Biochemist: The target is a PIN domain-containing protein: MKVELRLPAEAPANEPARPVVVDTNVALDLLIFSDPRTAPLRTLLAQGRLAWIATQVMRDELERVLAYPHIVERMNYYRVSAEQVLAAFDAQARLVEIAPKVAYVCKDADDQKFIDLAAAHRAILLSKDKAVICMRKRLVNLGADVATEVVWAPANEAAASVLA

The starting minibinder is: MTPEEKFKKLWKEFKKEIEKAPNPWAMNQKFQEFEGKFQMMVALHPKSAKKIKKQFKKQKKEFDKILEKFLKNQ

Predicted starting complex, target first:
Amino acid sequence: MKVELRLPAEAPANEPARPVVVDTNVALDLLIFSDPRTAPLRTLLAQGRLAWIATQVMRDELERVLAYPHIVERMNYYRVSAEQVLAAFDAQARLVEIAPKVAYVCKDADDQKFIDLAAAHRAILLSKDKAVICMRKRLVNLGADVATEVVWAPANEAAASVLA
Amino acid sequence: MTPEEKFKKLWKEFKKEIEKAPNPWAMNQKFQEFEGKFQMMVALHPKSAKKIKKQFKKQKKEFDKILEKFLKNQ
Repeated sequence: MKVELRLPAEAPANEPARPVVVDTNVALDLLIFSDPRTAPLRTLLAQGRLAWIATQVMRDELERVLAYPHIVERMNYYRVSAEQVLAAFDAQARLVEIAPKVAYVCKDADDQKFIDLAAAHRAILLSKDKAVICMRKRLVNLGADVATEVVWAPANEAAASVLA
Repeated sequence: MTPEEKFKKLWKEFKKEIEKAPNPWAMNQKFQEFEGKFQMMVALHPKSAKKIKKQFKKQKKEFDKILEKFLKNQ
């Protein structure tokens, strides 16, 4: 299921950085797989319009996943080490405290920590997991916006939004 | 400078950056940054979007060849 969060290419004046939480699969798409769907996320992070937050538990999970055989094969192909990938994570993400568990339970228990953090920070949550996406409406009530990807709003759509 | 000319300049800057890339992973990371600029330029400049997309198609093919050549020589 594809859920796009549209953001304008021109930043509104005095826009504070919005926190973004990415699940491990989106992190891999950004850091290793060069997935074109992560290109707007990369630009938004570089511009400081989004602030990538994570917990130590999430970093530990990424480190473990970097040891999986199919991930090791991709890293070997591109001649990058787990240390280099983790350094890229550390340069881009800010570690924050583990968030309290929200009342809404994800069917995929491994994803609960991402939901909890996004709710605590009223963040964007990027995930391709159907179990996370199906919680989207409930998380809106907590101030979190769940999406599979961020995309640029077209200029004509952005102008129409301003006039509305 | 037109958006098309600006986008051609961004491509030339990108090519200089990847000459310094130590590995294919760094090349891909740099290309992903360039692709972000491409998508942003299309969003900002609807009148130029068709020309920018046409340029990007050629640039993507060129990058794929550069990356493949690098992988074979490494």

Structural biologist: Every structure and binding outcome here is a prediction from modelled interfaces, not a measurement.

Biochemist: Round 1 is L71E. The binder's L71, in helix 3, rests against target Y77, and its backbone hydrogen-bonds to target R79. What happens?

Structural biologist: Predicted binding is reduced. Glutamate only grazes R79, and binder N23 loses its bond to that residue's backbone. A charged side chain may settle less well here than leucine.

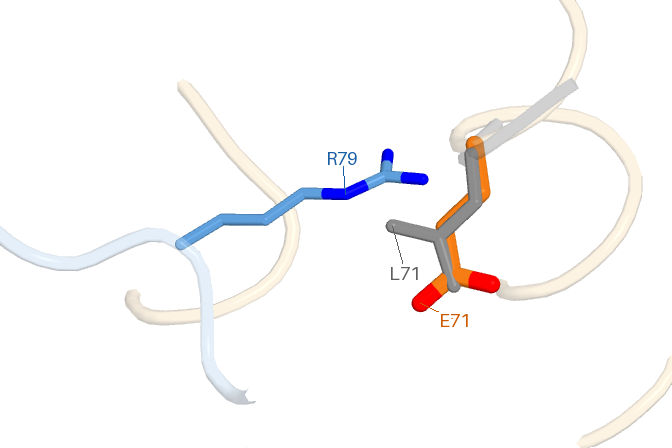
L71E near target R79, with the old binder overlaid on the new pose; close-ups show old side chains gray, new ones orange and target residues blue. Dashes in these pictures mark polar contacts in a single prediction; the text goes by what most predictions agree on, which may be fewer bonds.

Biochemist: Round 2 is Q32F+L44R, in helix 2. Binder Q32 touches target S34 and A39 and hydrogen-bonds to D35, T38 and R42; binder L44 meets target A9.

Structural biologist: Predicted binding is unchanged, so we keep the starting design. Phenylalanine lies against target L30, S34, T38, A39 and R42, and arginine bonds to A9's backbone. These gains may offset the lost glutamine bonds.

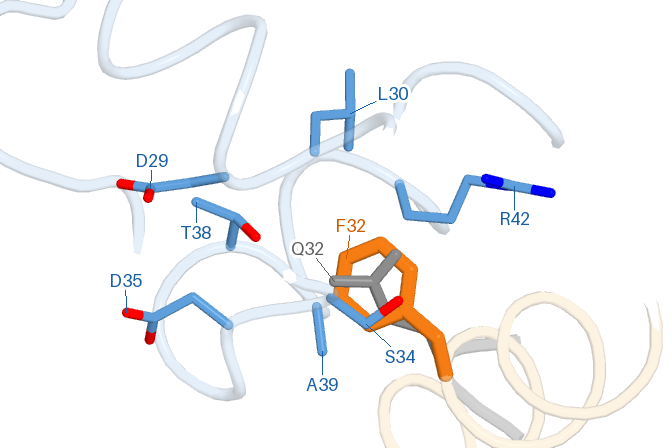
Q32F with target L30, S34, T38, A39 and R42.

Biochemist: What about E35A+Q39S in round 3? Binder E35 touches target P36 and A39, and binder Q39 touches target P40.

Structural biologist: It ranks far worse, and the binder cannot be placed reliably. Shortening both side chains may leave this patch uncovered, but their effects cannot be separated.

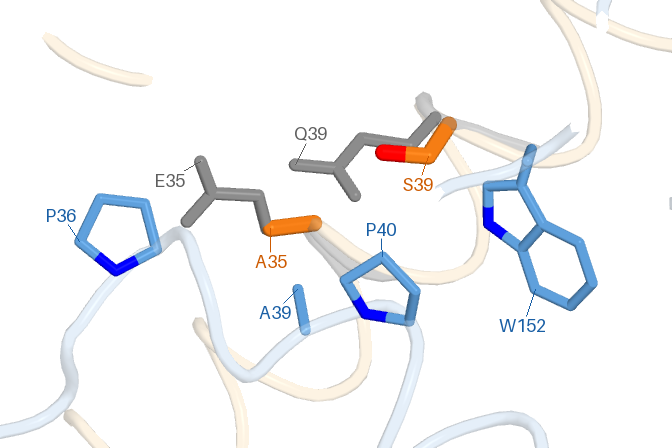
E35A+Q39S overlaid on the earlier pose, near target P36, A39 and P40.

Biochemist: Round 4 is W25D. Binder W25, early in helix 2, nestles against target Y78, V80 and A88 and hydrogen-bonds to the backbones of L31 and Y78.

Structural biologist: This is predicted to destabilize the complex greatly, leaving no dependable binding geometry. Small, charged aspartate probably cannot replace a broad ring on this largely hydrophobic patch.

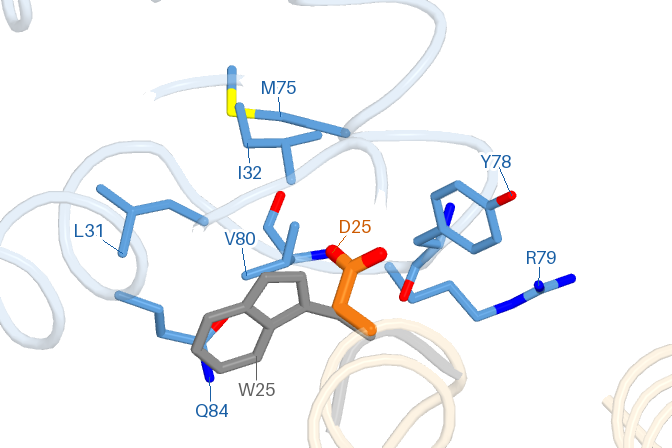
W25D overlaid on the earlier pose, near target L31, Y78 and V80.

Biochemist: Round 5 tries Q39Y+L44N, where the binder's glutamine meets target P40 and its leucine meets target A9.

Structural biologist: Predicted binding is sharply reduced, and the arrangement becomes uncertain. Tyrosine might crowd the interface, or asparagine might cover A9 poorly; the pair leaves that open.

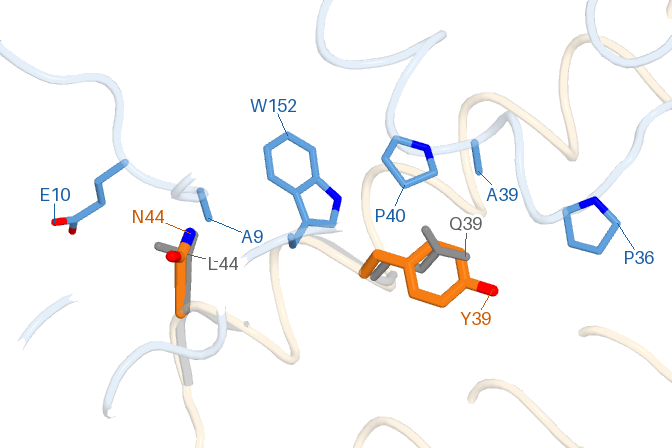
Q39Y+L44N overlaid on the earlier pose, near target A9, P40 and W152.

Biochemist: Round 6 is M40Q. The binder's methionine, in helix 2, leans on target W152.

Structural biologist: It ranks better and becomes the running best. Glutamine keeps W152, reaches target A9, and hydrogen-bonds to A9's backbone and target Q47. Similar length with a polar tip seems to suit this site, although binder P46 and L71 lose contacts elsewhere.

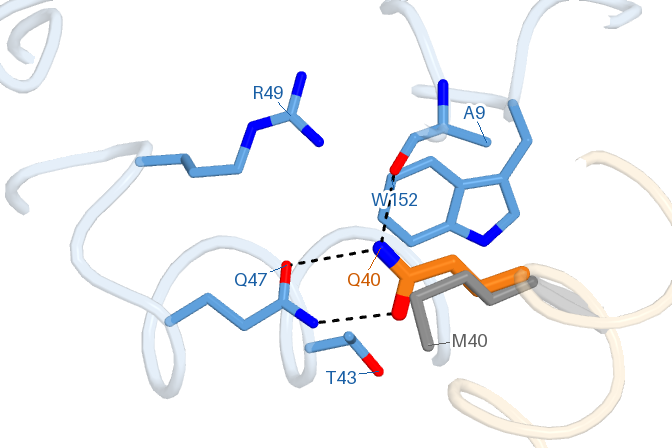
M40Q with target A9, Q47 and W152.

Biochemist: On that background, round 7 adds E33L. Binder E33 now only brushes target R42 and T43.

Structural biologist: Predicted binding is greatly improved, so E33L joins the running best. Leucine sits against R42 and T43, its backbone bonds to T43, and binder G36 gains a backbone bond to target W152. Glutamate looks like a natural partner for arginine, but covering the nonpolar parts of R42 and T43 apparently counts for more.

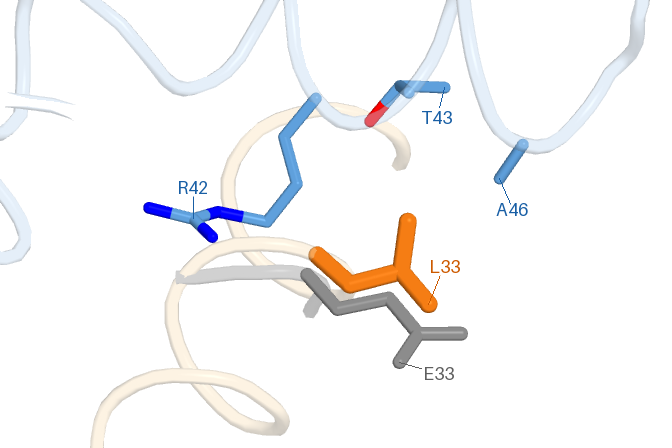
E33L with target R42, T43 and A46.

Biochemist: Round 8 is W25P. The binder's tryptophan still touches target Y78, V80 and A88 and bonds to the L31 and Y78 backbones.

Structural biologist: The variant is predicted to bind far worse. Proline retains contact with Y78 and V80 but loses A88 and both bonds, while binder Q29 loses its bonds to target S34 and R42. Together with aspartate, this suggests the site needs tryptophan's size and hydrogen-bonding ability.

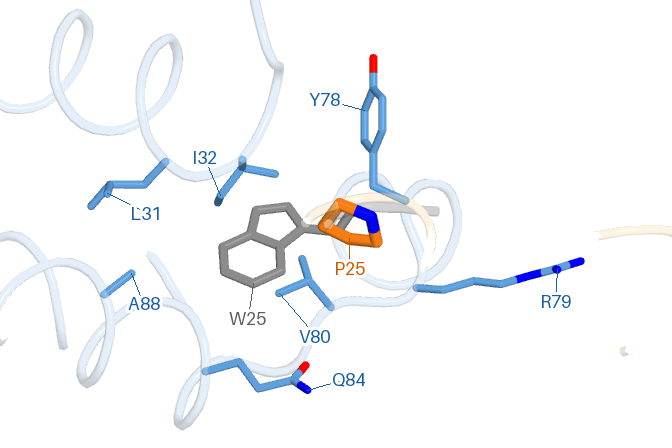
W25P with target L31, Y78, V80 and A88.

Biochemist: Round 9 is Q32T+Q59D. Binder Q32 now touches target S34 and R42 and bonds to S34's backbone. Binder Q59, in helix 3, has no lasting target contact.

Structural biologist: The pair is predicted to stabilize the complex, and both replacements enter the running best. Threonine fits against target A39 and R42, while aspartate stays clear of the target. A compact side chain may suit position 32, but neither replacement is tested alone.

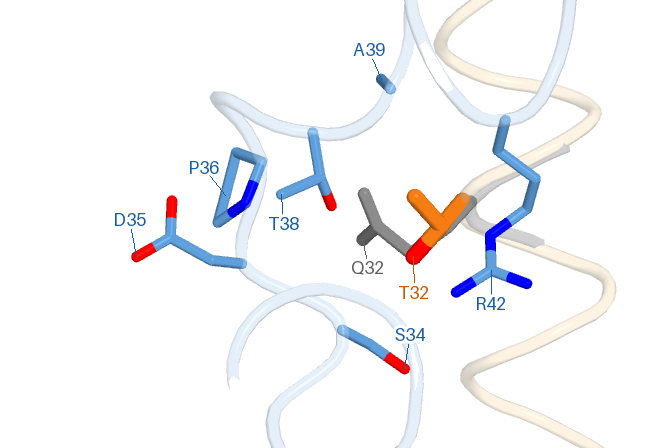
Q32T with target S34, A39 and R42.

Biochemist: And A43V in round 10? Binder A43 shares a backbone-to-backbone hydrogen bond with target A155.

Structural biologist: It ranks about the same and is not kept. Valine touches target A9, W152, A153 and P154, but the A155 bond disappears, so the gain and loss may cancel.

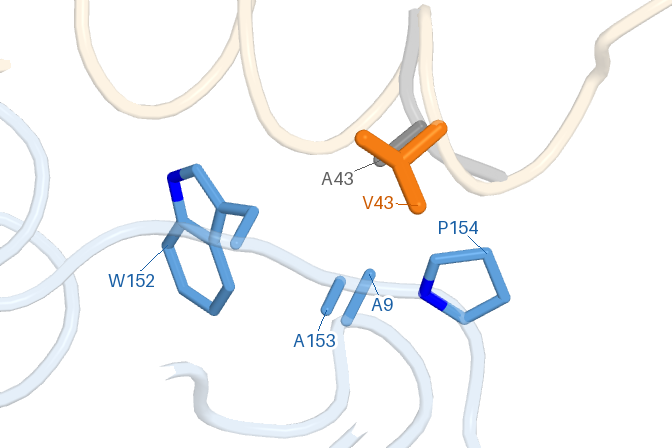
A43V with target A9, W152, A153 and P154.

Biochemist: Round 11 is P24F+G36I. Binder P24 lies against target Y78 and R79, and binder G36 bonds through its backbone to target W152.

Structural biologist: Predicted binding is heavily reduced, with no trustworthy placement. Both replacements add bulk at the interface, and either might prevent a close fit.

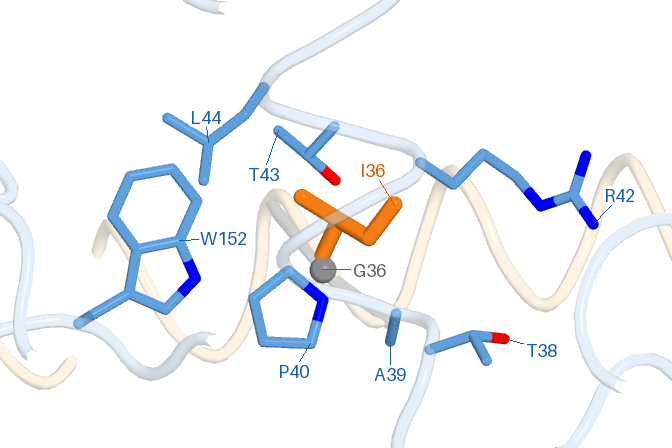
G36I overlaid on the earlier pose, near target A39, P40, T43 and W152.

Biochemist: Round 12 is N28A+Q40L. Binder N28 skims target S34 and Y78; binder Q40 touches target A9 and W152 and bonds to A9 and Q47.

Structural biologist: This ranks much worse, and the binder's position is unresolved. Leucine cannot make glutamine's side-chain bonds, a plausible cost, though N28A may contribute too.

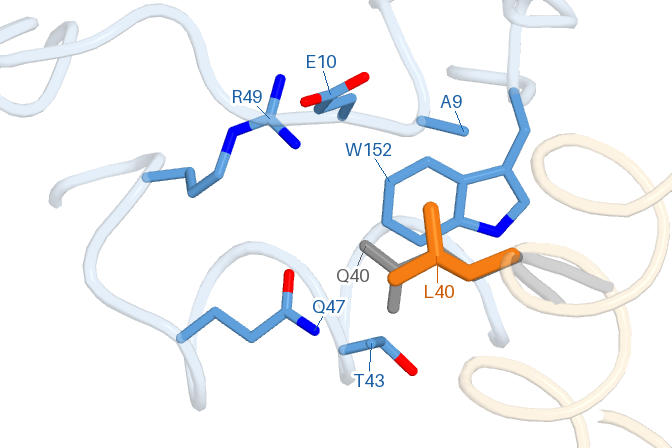
Q40L overlaid on the earlier pose, near target A9, Q47 and W152.

Biochemist: Round 13 is E35T, where the binder's glutamate touches target A39.

Structural biologist: Predicted binding is essentially unchanged, and the running best stands. Threonine keeps that contact, so the negative charge seems dispensable.

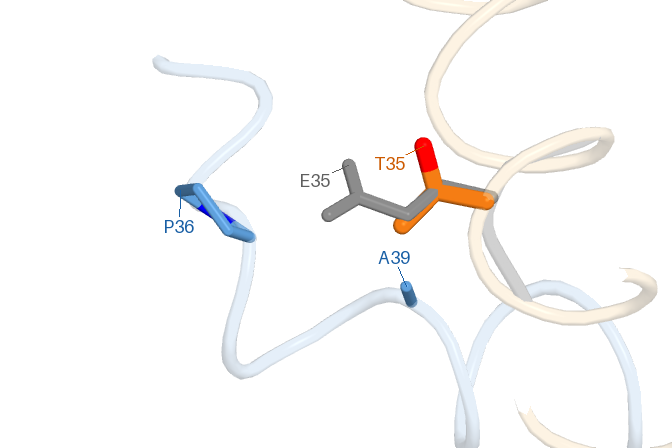
E35T with target P36 and A39.

Biochemist: Round 14 is G36V, at the binder glycine whose backbone bonds to target W152.

Structural biologist: It is predicted to bind far worse, with no convincing docked arrangement. This replacement stands alone, so it implicates position 36 directly. Glycine probably lets helix 2 approach more closely than a branched side chain allows, which would also fit the isoleucine result.

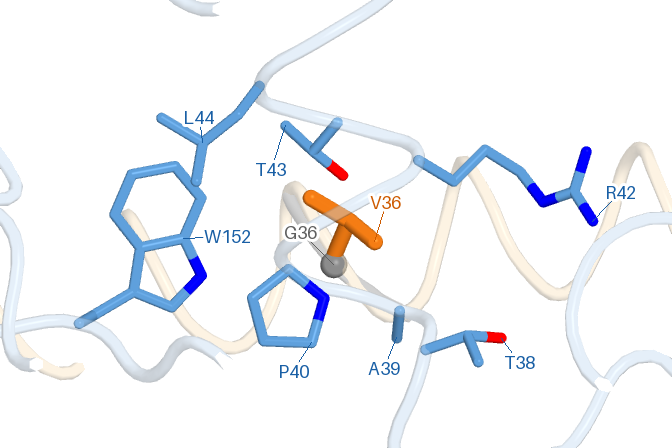
G36V overlaid on the earlier pose, near target A39, P40, T43 and W152.

Biochemist: How does Q39L fare in round 15? Binder Q39 now makes only glancing contact with target P36, A39, P40 and W152.

Structural biologist: It ranks level with the running best, which stays. Leucine settles against P40, but this seemingly peripheral contact brings no clear benefit.

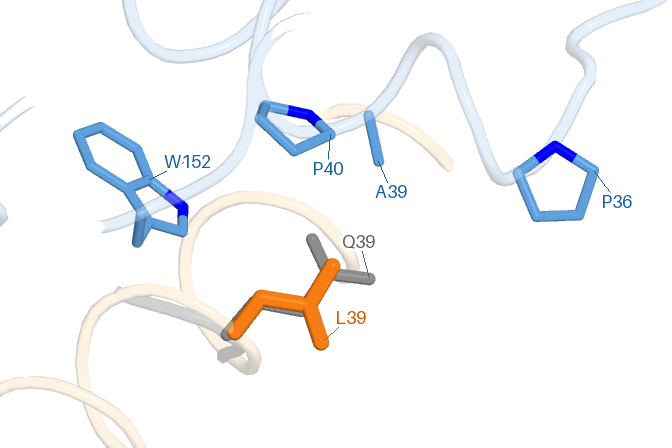
Q39L with target P36, A39, P40 and W152.

Biochemist: Round 16 is F31D+G36T. Binder F31 has no persistent target contact, and binder G36 has its backbone bond to target W152.

Structural biologist: The pair is predicted to destabilize the complex severely, and no reliable pose emerges. Threonine branches like valine and may crowd the same spot. Aspartate could also disturb the binder's own fold.

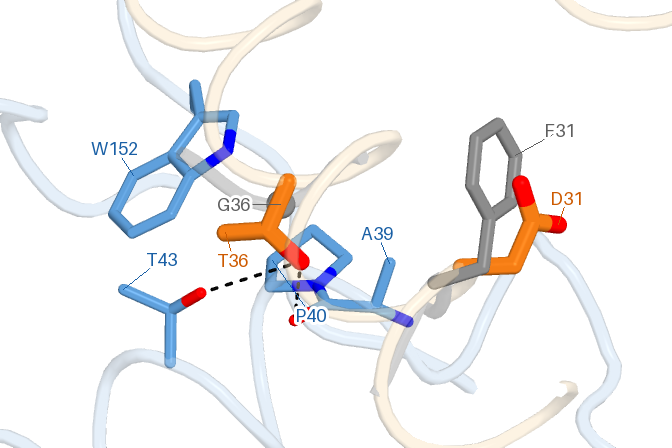
F31D+G36T near target A39, P40, T43 and W152.

Biochemist: Round 17 is Q29N+E35Q. Binder Q29 hydrogen-bonds to target R42 and the backbones of L30 and L31, while binder E35 touches target A39.

Structural biologist: Predicted binding holds steady, and neither is adopted. The shorter asparagine gives up the backbone bonds but bonds to target S34 and R42, perhaps compensating. Glutamine preserves the A39 contact.

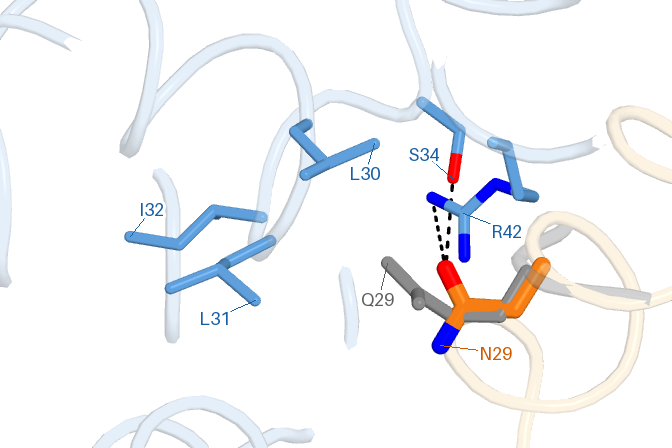
Q29N with target L30, L31, S34 and R42.

Biochemist: Round 18 is N28V+Q39D. Binder N28 lightly touches target S34 and Y78, as binder Q39 does target P36, A39, P40 and W152.

Structural biologist: It ranks worse. Valine gains firmer contact with Y78, and aspartate only brushes A39, P40 and W152. The contacts do not explain the decline, though charge beside that nonpolar patch could be unfavorable.

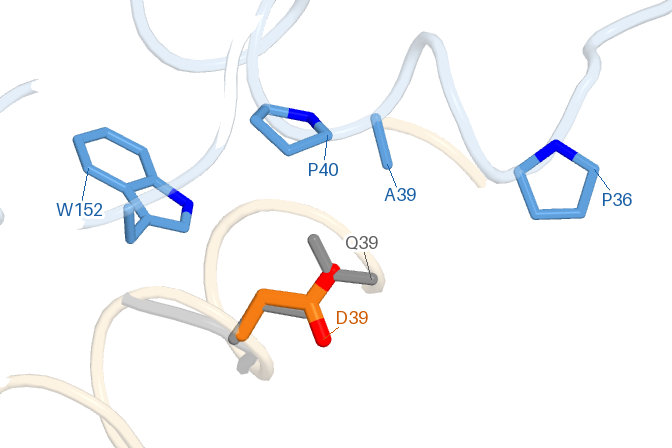
Q39D with target P36, A39, P40 and W152.

Biochemist: Round 19 is L33I+E35G. Binder L33 covers target R42 and T43, with a backbone bond to T43, and binder E35 touches target A39.

Structural biologist: Predicted binding is greatly reduced. Isoleucine keeps R42 and the bond but no longer covers T43, and glycine scarcely reaches A39. Binder N23 and A43 also lose their bonds to target R79 and A155. Altered branching, a more flexible helix, or both could be responsible.

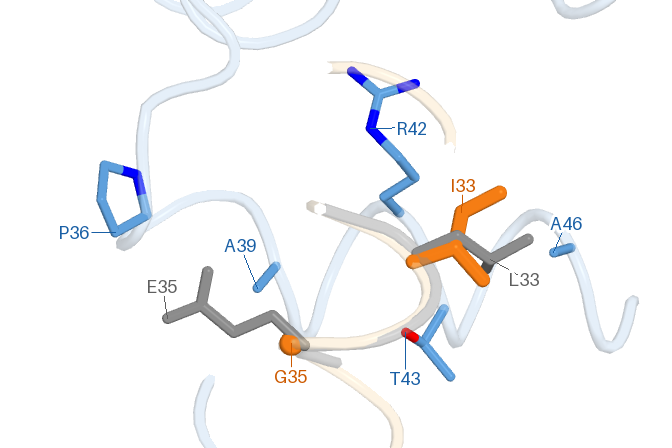
L33I+E35G with target A39, R42 and T43.

Biochemist: Which design is best overall?

Structural biologist: The one from round 9, carrying Q32T+E33L+M40Q+Q59D. It ranks far better than the start and has a confidently predicted interface. Its sequence is: MTPEEKFKKLWKEFKKEIEKAPNPWAMNQKFTLFEGKFQQMVALHPKSAKKIKKQFKKDKKEFDKILEKFLKNQ

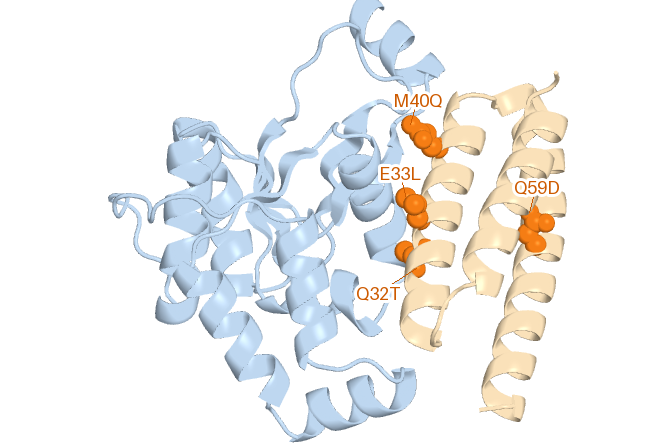
The final complex, with the target pale blue, the binder pale orange and side chains that differ from the start as orange spheres.

Biochemist: So what does this target want from a binder?

Structural biologist: The predictions favor an interface carried mainly by helix 2. Binder W25 supplies a large, hydrogen-bonding ring against target L31, Y78, V80 and A88. Binder position 33 favors leucine over target R42 and T43, position 36 favors glycine near target W152, and position 40 favors glutamine, reaching target A9 and Q47. An amide at binder position 29 bonds to target R42, and threonine at 32 fits beside it, though its benefit is seen only together with Q59D.

Binder positions 35, 39 and 43 tolerate threonine, leucine and valine respectively, without predicted gain. The predictions argue against aspartate or proline at 25, branched side chains at 36 and glutamate at 71. More tentatively, since the evidence comes from paired replacements, they disfavor trimming 35 to alanine or glycine and losing the polar tip at 40.